Designing a nanobody against a CdiI immunity protein

Our target was a CdiI immunity protein domain-containing protein, and the sequence used may be just one domain of it. The site was a largely helical surface, rich in acidic side chains, with hydrophobic patches among them.

Here is the target: MSQVQRREAVYDLIQLRCPLQEALARLSTFEWPSQEELATAFARDIGHALDEFWAGKISADDLCVWAEELQGREDIALNPEDRDFLADALFQLSTPEICGPADEVALALRVRLT

And here is the starting nanobody: QVQLQESGGGLVQPGGSLRLSCAASGFTSRRTLLSWVRQAPGEGREWVSSINPKYDRTYYADSVKGRFTIARDNVKNTLYLLMDSLKSDDTAVYYCARRDFGSRSESWGQGTQVTVSS

Here is the predicted structure of the unmutated complex.
């Protein structure tokens, strides 16, 4: 599998360009772990995921899985200028038992994005 | 199968220090969220601290910030909780927990007792 194909599949996940489970299934076809960071997540990607959640396009469980994947994948870098915000946001979205229900966390994060 | 075993608990006076350890006895993945959770008698479990190996990010409950330090030794596959300035409210059974990213599965240890008594 080419690095171009892998990079596009990683961006499908980061940007939710397709259904979450489809993106994860495609990514499972690549060798793990990657030795390279292939894609970068930005603060705007958090914003888009929150919009998808509020629109009902992804569930609270989907948002949690999405946040876990972005935290765990070695082929995803966090934009250095937003790294603290991104890391904290992904931790909060992936740990509702610690940080509260997805809708409360999402609202607080949206405020920080504006 | 991952097995987690805590140690290092004991009886200590207020203001004292302890170091808890959590050894894994099996396969472990670098893609895990590792946590300490505590449970006081008659109470629910309270999250204490977590460490995410991505960028070595650590997180603490407000009740322990500045007093507790979480650390991981990747060579020994051991998680630590360094507890300073202990208070009676810190008395609890302390558990280590592991969550593998993407699977939503959690593994728990059996716990180690910490008692802070004057």
């Amino acid at each position: 599998m080419s690095q171009v194909q892998r990079r596009e599949a990683v961006y499908d996940l980061i940007q939710l360009r397709c259904p979450l489970q489809e993106a994860l299934a495609r990514l499972s076809t690549f060798e793990w772990p990657s030795q390279e960071e292939l894609a970068t997540a930005f603060a705007r990607d958090i914003g888009h995921a929150l919009d998808e959640f509020w629109a009902g396009k992804i569930s609270a469980d989907d948002l949690c899985v999405w946040a876990e994947e972005l935290q765990g994948r070695e082929d995803i870098a966090l934009n250095p200028e937003d790294r603290d915000f991104l890391a904290d946001a992904l931790f909060q979205l992936s740990t509702p038992e610690i940080c509260g229900p997805a809708d409360e966390v999402a609202l607080a994060l949206r405020v920080r994005l504006t | 199968q991952v097995q987690l075993q805590e140690s290092g608990g004991g009886l200590v006076q207020p203001g004292g220090s302890l170091r808890l350890s959590c050894a894994a006895s099996g396969f472990t993945s670098r893609r895990t969220l590792l946590s300490w959770v505590r449970q006081a008698p008659g109470e629910g479990r309270e999250w204490v601290s977590s460490i995410n190996p991505k960028y070595d990010r650590t997180y603490y409950a407000d009740s322990v910030k500045g007093r507790f330090t979480i650390a991981r030794d990747n060579v020994k596959n051991t998680l630590y909780l360094l507890m300073d300035s202990l208070k009676s409210d810190d008395t609890a059974v302390y558990y280590c927990a592991r969550r593998d990213f993407g699977s939503r599965s959690e593994s728990w240890g059996q716990g180690t007792q910490v008692t802070v008594s004057s």

Every structure and binding outcome here was predicted by computer, and none came from an assay. Numbering runs sequentially along each chain, rather than by an antibody scheme, and residues are the binder's unless I call them the target's.

At the start, CDR1 lay near target Trp32 and Gly72, CDR2 reached from target Gln71 to Phe91, and CDR3 faced target Glu68 and Glu97. At each step, a script applied swaps to the best design so far.

1. The first step made R31K and T32N, and the predicted effect on affinity was beneficial. Arg31 had rested against target Trp32 and Gly72. Lys31 lay along target Gln71, Gly72 and Glu74 and hydrogen-bonded to the backbone of target Arg73 and Ile76. Backbone carbonyls suit a lysine's charged tip, which may have outweighed the loss of Arg30's salt bridge to target Glu74. Position 32 had no lasting contact either way. Both swaps were kept.

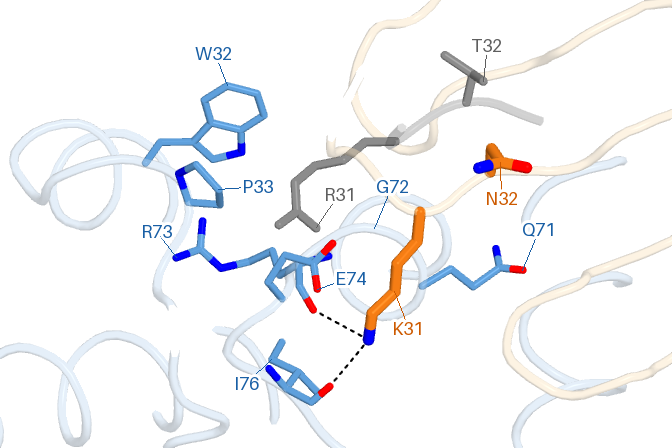
R31K and T32N near target Trp32, Gly72, Arg73 and Ile76, with old side chains gray, new ones orange and target residues blue. Only one of the repeated predictions is pictured each time, with dashes for its possible hydrogen bonds; some don't hold up in repeat predictions, and the text doesn't count them.

2. The variant with R30Y, K31Y, Y55M and G102R was predicted to perform worse than the best design so far. Tyr30 left target Trp32, and Tyr31 lacked the lysine's hydrogen bonds. Met55 still touched target Leu78 and Ala87, while Arg102 reached target Trp32 but gave up glycine's backbone bond to target Glu68. Arg57 and Tyr59 also lost their bonds to target Asp88, so a thinner polar network may explain the decline. The swaps were dropped.

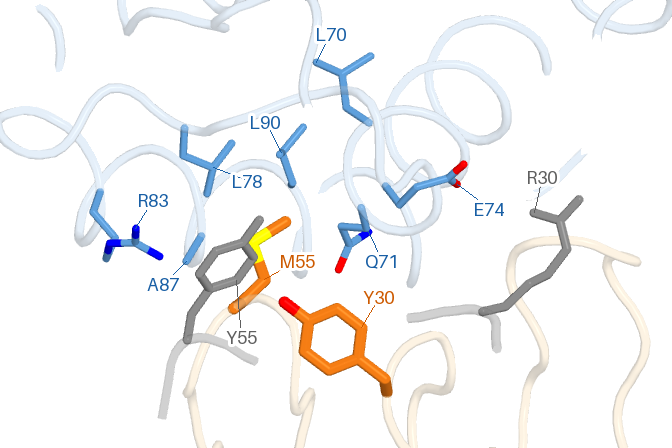
Y55M and R30Y with target Gln71, Glu74, Leu78 and Ala87.

3. Next, R30K, R57E, F101N and G102M were assessed together, and computed binding was judged far worse. The variant could not be placed reliably and was discarded. Arg57 had paired with target Asp84 and Asp88, which would probably repel a glutamate, and Phe101 had covered target Glu68, Gln71 and Gly72. I can't assign the loss to one swap.

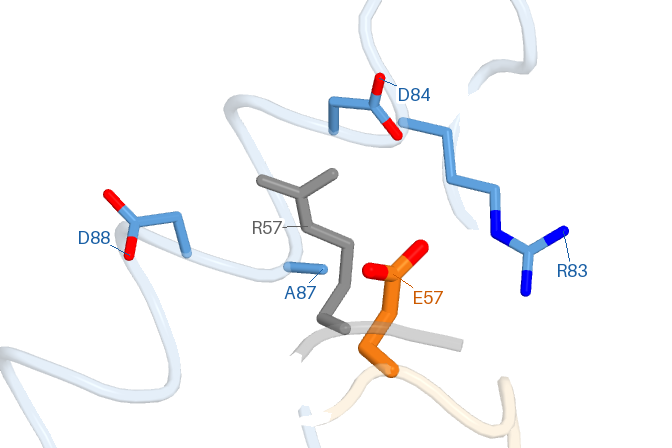
R57E beside target Asp84, Ala87 and Asp88.

4. With K31Y and F101N in place, the binder was modelled to hold the target far more loosely. Tyr31 leaned on target Gly72, Arg73 and Glu74 without the lysine's hydrogen bonds. Asn101 kept only target Gly72 of the phenylalanine's three partners, presumably because a small amide cannot cover a helix surface as a ring does. Neither swap was kept.

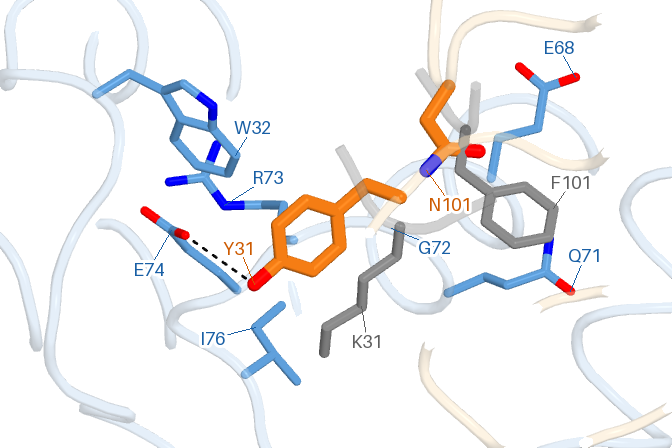
K31Y and F101N around target Glu68, Gln71, Gly72 and Glu74.

5. The binder with R57N, Y59L and F101L was expected to bind far less avidly, and was set aside. No trustworthy arrangement emerged, so we can only reason from what was removed: the charge facing target Asp84 and Asp88, a tyrosine that bonded to target Asp88 and touched target Phe91, and the ring over target Gly72.

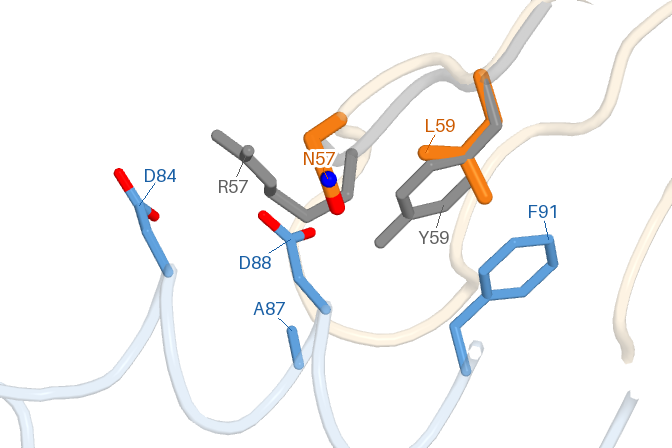
Y59L and R57N laid onto the earlier design's pose, with target Asp84, Asp88 and Phe91.

6. For R30S, Y55H, R99Y and D100M, the predicted effect on affinity was severely detrimental. Again the model found no dependable placement. Arg99 had bridged target Glu68 and Glu97 and bonded to the backbone of target Ser94. A neutral tyrosine cannot form those salt bridges, although replacing Tyr55, which lay against target Leu78, Arg83 and Ala87, could also have mattered. All four were dropped.

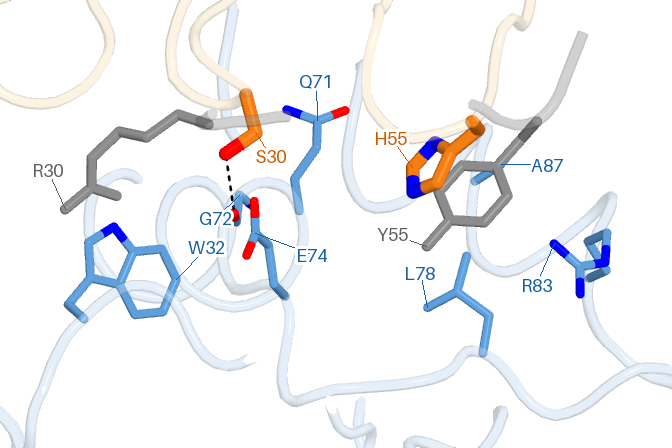
Y55H and R30S with target Trp32, Leu78, Arg83 and Ala87.

7. Against the target, the D100Y and R104L variant performed worse in the prediction. Asp100 had only grazed target Glu68, and Tyr100 found no stable partner. Arg104 had formed a salt bridge with target Asp61 and touched target Val65, whereas Leu104 merely brushed target Glu68. Losing a positive charge beside this acidic surface seems the likelier cause. The step 1 design stood.

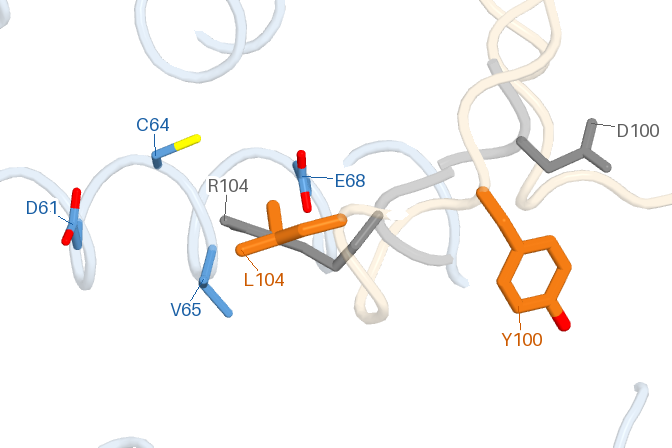
R104L and D100Y near target Asp61, Val65 and Glu68.

8. When R30E, R57A and Y59H were compared with the best design so far, predicted binding was judged about equivalent. Glu30 left target Trp32, Ala57 lost both salt bridges, and His59 kept a ring on target Phe91 without bonding to target Asp88. New contacts may have compensated, including Trp47 on target Phe91 and an Arg104 salt bridge to target Glu68. So the charge at 57 was dispensable in this combination, but the swaps were not carried forward.

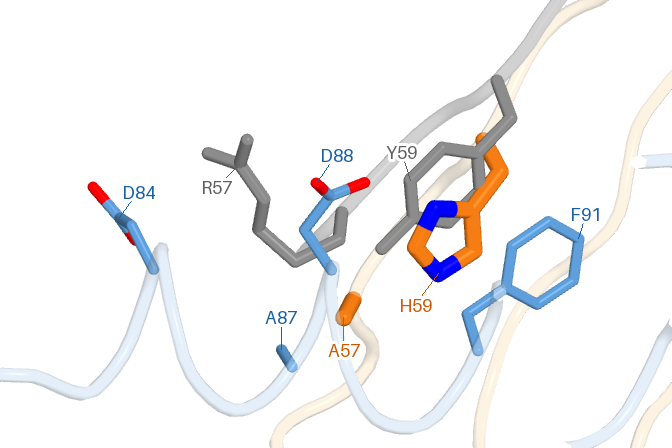
Y59H and R57A facing target Asp84, Asp88 and Phe91.

9. Once R57K, G102I and S103E were introduced, the binder was predicted to bind more tightly. Lys57 preserved the salt bridges to target Asp84 and Asp88, and position 103 stayed out of steady contact. Where Gly102 had offered a backbone bond, Ile102 settled against target Glu69, Gly72 and Arg73. That added packing plausibly outweighed the loss of Arg104's bridge to target Asp61. This became the best design so far.

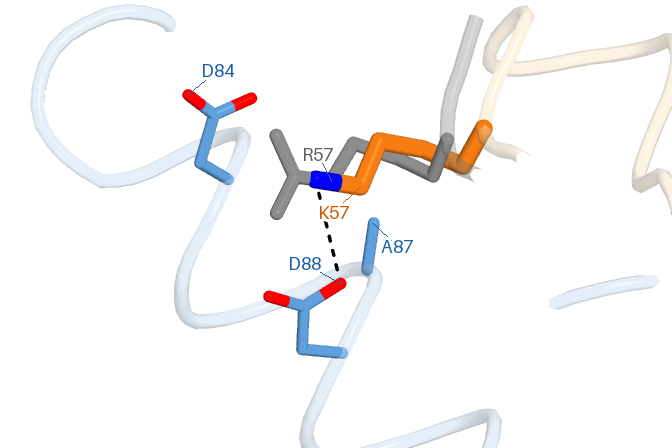
R57K beside target Asp84, Ala87 and Asp88.

10. With S50A and Y55H, the binder was expected to bind much less avidly. Ala50 sat against target Phe91, which serine had only skimmed. Tyr55 had spanned target Gln71, Leu78, Arg83 and Ala87, but His55 held only the last, suggesting that the smaller, more polar ring filled this patch poorly. Asn52's bond to target Gln71 and Lys57's bridge to target Asp84 went too. The pair was rejected.

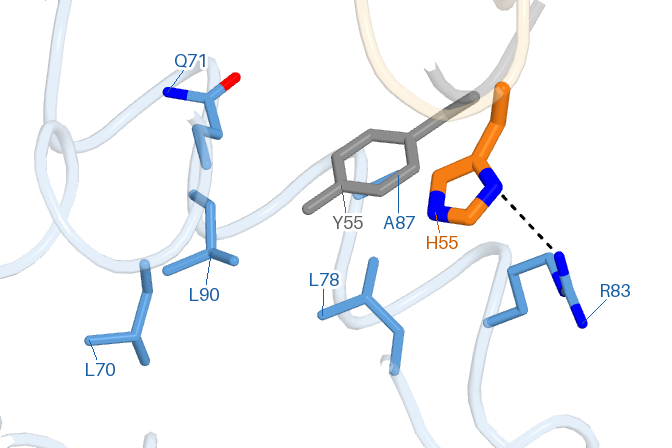
Y55H among target Gln71, Leu78, Arg83 and Ala87.

11. Then came Y59M and I102R, whose computed effect on affinity was strongly detrimental. Met59 still touched target Phe91 but had no hydroxyl for target Asp88. Arg102 went to target Trp32, as in step 2, leaving the isoleucine's patch, and Tyr55 lost much of its hold. Either swap could have been responsible, and neither was kept.

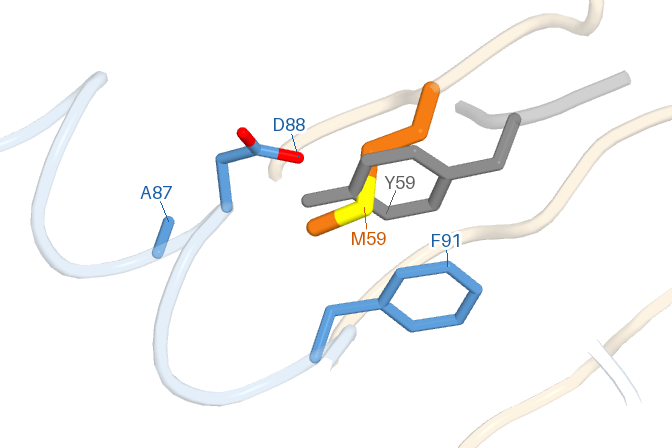
Y59M with target Ala87, Asp88 and Phe91.

12. The R99F and I102T variant was predicted to perform far worse, and was discarded. Without a credible structure, I can only infer why. Phenylalanine removed the positive charge between target Glu68 and Glu97, while threonine offered less hydrophobic surface than isoleucine.

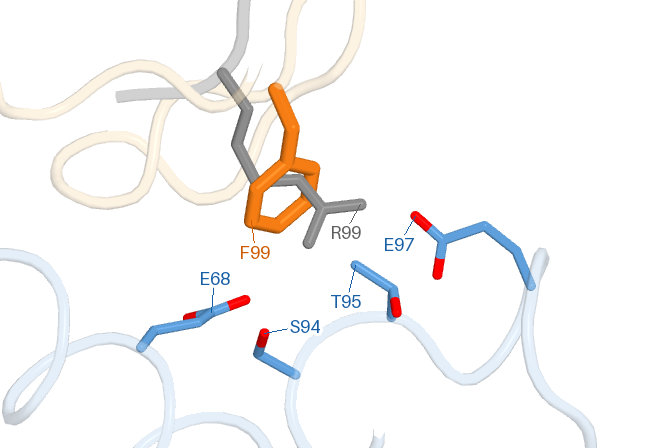
R99F near target Glu68, Ser94 and Glu97.

13. K31R, N52V and D100H were evaluated next, and modelled binding was judged roughly equivalent. Lys31, by now touching only target Gly72, gave way to an arginine that also reached target Trp32 and paired with target Glu74. Val52 lost asparagine's hydrogen bond to target Gln71, and position 100 remained unengaged. Gain and loss may have cancelled, and the step 9 design stayed.

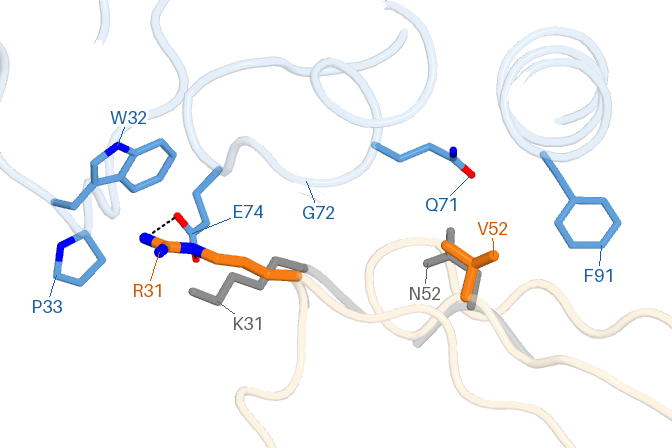
K31R and N52V with target Trp32, Gln71, Glu74 and Phe91.

14. With K31R, N52L, K57R and I102G installed, the binder was predicted to bind more loosely. Arg31 still touched target Gly72, and Arg57 kept both salt bridges. But Leu52 hardly reached target Gln71, Gly102 lost the isoleucine's packing, and neighbouring Phe101 slipped off target Gly72. That fits a useful role for Ile102 without isolating it. The swaps were dropped.

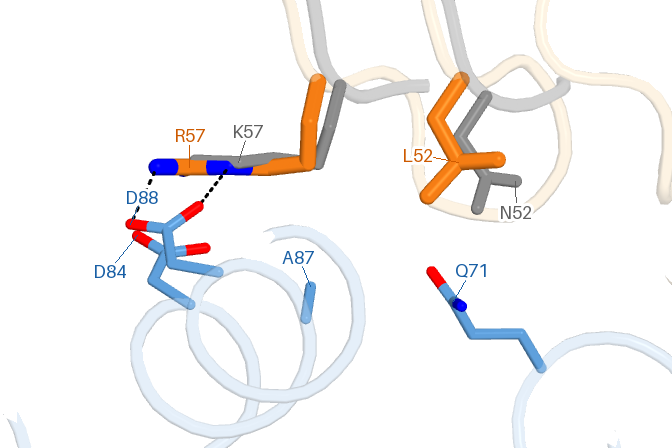
K57R and N52L near target Gln71, Asp84 and Asp88.

15. The binder carrying N52D and Y59T was expected to bind far less avidly. Asp52 lost the bond to target Gln71, and Thr59 lay by target Arg83, Asp84 and Ala87, away from the tyrosine's partners. The whole nanobody shifted, taking Leu33 off target Phe91 and Trp47 off target Ile98. Perhaps both the missing ring and an extra acid near an acidic target unsettled it. Neither swap survived.

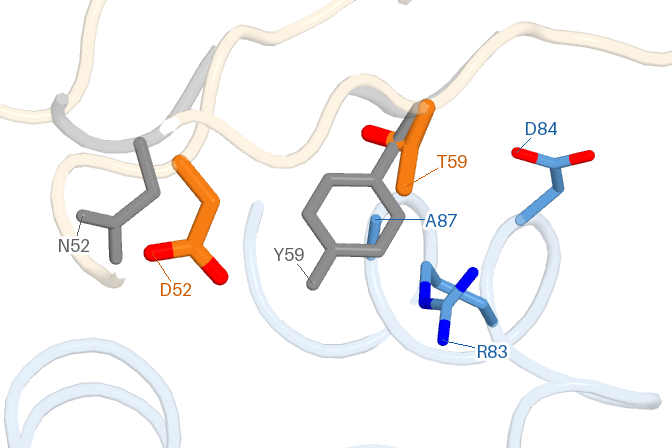
Y59T and N52D, with the old binder laid onto the new pose, beside target Arg83, Asp84 and Ala87.

16. For N52G, Y55L, K57R and R99N, the predicted effect on affinity was heavily detrimental. The binder moved again, and although Arg57 held its salt bridges, Gly52 lost contact and Leu55 retained only target Arg83. Asn99 made none of arginine's bonds, and Phe101 left target Glu68 and Gln71. Weakening two loops at once probably explains the result, and the variant was set aside.

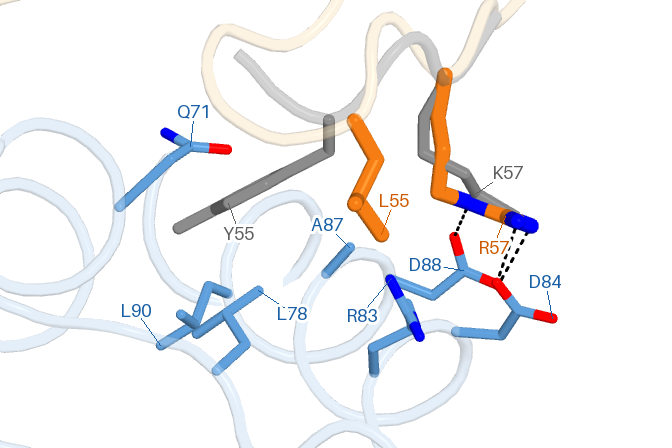
Y55L and K57R with target Leu78, Arg83, Asp84 and Asp88.

17. The variant with N52V, P53V, K54A and S105T was predicted to perform better than the best design so far. Val52 exchanged the bond to target Gln71 for packing against target Phe91, a natural hydrophobic match, and Arg30 gained contact with target Glu74. Positions 53 and 105 had no persistent partners. Yet Ala54 surrendered the lysine's bonds to the backbone of target Gln71, Arg73 and Ile76, so the contacts don't fully explain the gain. All four swaps were kept.

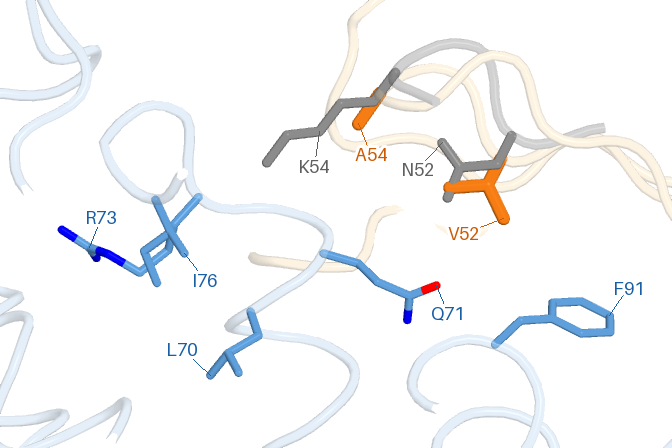
K54A and N52V near target Gln71, Arg73, Ile76 and Phe91.

18. S50D, V52L, Y59F and F101T were weighed against that design, and computed binding was judged far worse. The variant had no reliable placement and was rejected. Ser50 and Val52 had both touched target Phe91, where a charge or extra bulk might fit poorly. Phe59 lacked tyrosine's hydrogen-bonding hydroxyl, and Thr101 lacked the ring that had covered target Glu68, Gln71 and Gly72.

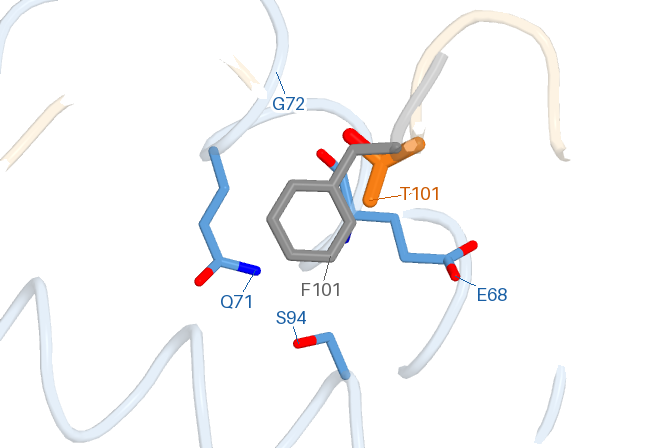
F101T laid onto the earlier design's pose, with target Glu68, Gln71 and Gly72.

So the best design overall came from step 17, and it was predicted to bind far better than the start, with a confidently modelled interface. It carried R31K, T32N, N52V, P53V, K54A, R57K, G102I, S103E and S105T.

Here is its sequence: QVQLQESGGGLVQPGGSLRLSCAASGFTSRKNLLSWVRQAPGEGREWVSSIVVAYDKTYYADSVKGRFTIARDNVKNTLYLLMDSLKSDDTAVYYCARRDFIERTESWGQGTQVTVSS

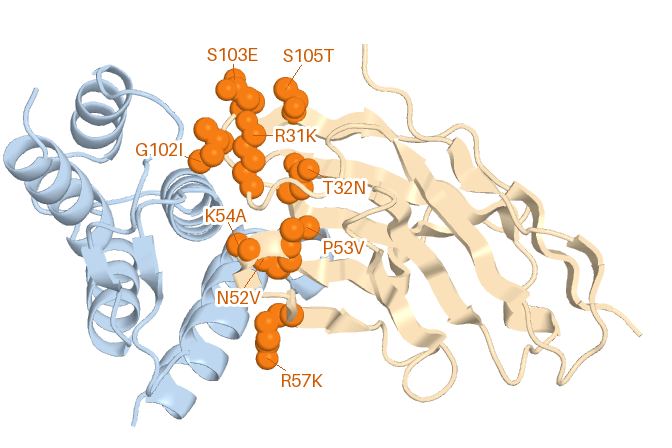
The whole final complex, with the target pale blue, the binder pale orange and side chains that differ from the start as orange spheres.

What, then, does this target want? Swaps always came in groups, so the lesson for each position is an inference. The predictions favored positive charges facing the target's acids: Arg99 between target Glu68 and Glu97, Arg104 near target Glu69, and, less strictly, Lys57 by target Asp84 and Asp88. At position 31, beside target Gly72, they favored lysine or arginine over tyrosine.

They also favored broad packing. Tyr55 lay on the patch around target Leu78, Tyr59 joined target Asp88 and Phe91, and Phe101 and Ile102 covered the surface around target Gly72. Uncharged Leu33, Ser50 and Val52 gathered on target Phe91, with Trp47 on target Ile98.

The predictions argued against neutralizing 99 or 104, replacing Tyr55 or Phe101, removing the ring at 59, and putting arginine at 102 or acids at 50, 52 or 57. Not every hydrogen bond needed saving, since the best design had given up those of Asn52 and Lys54.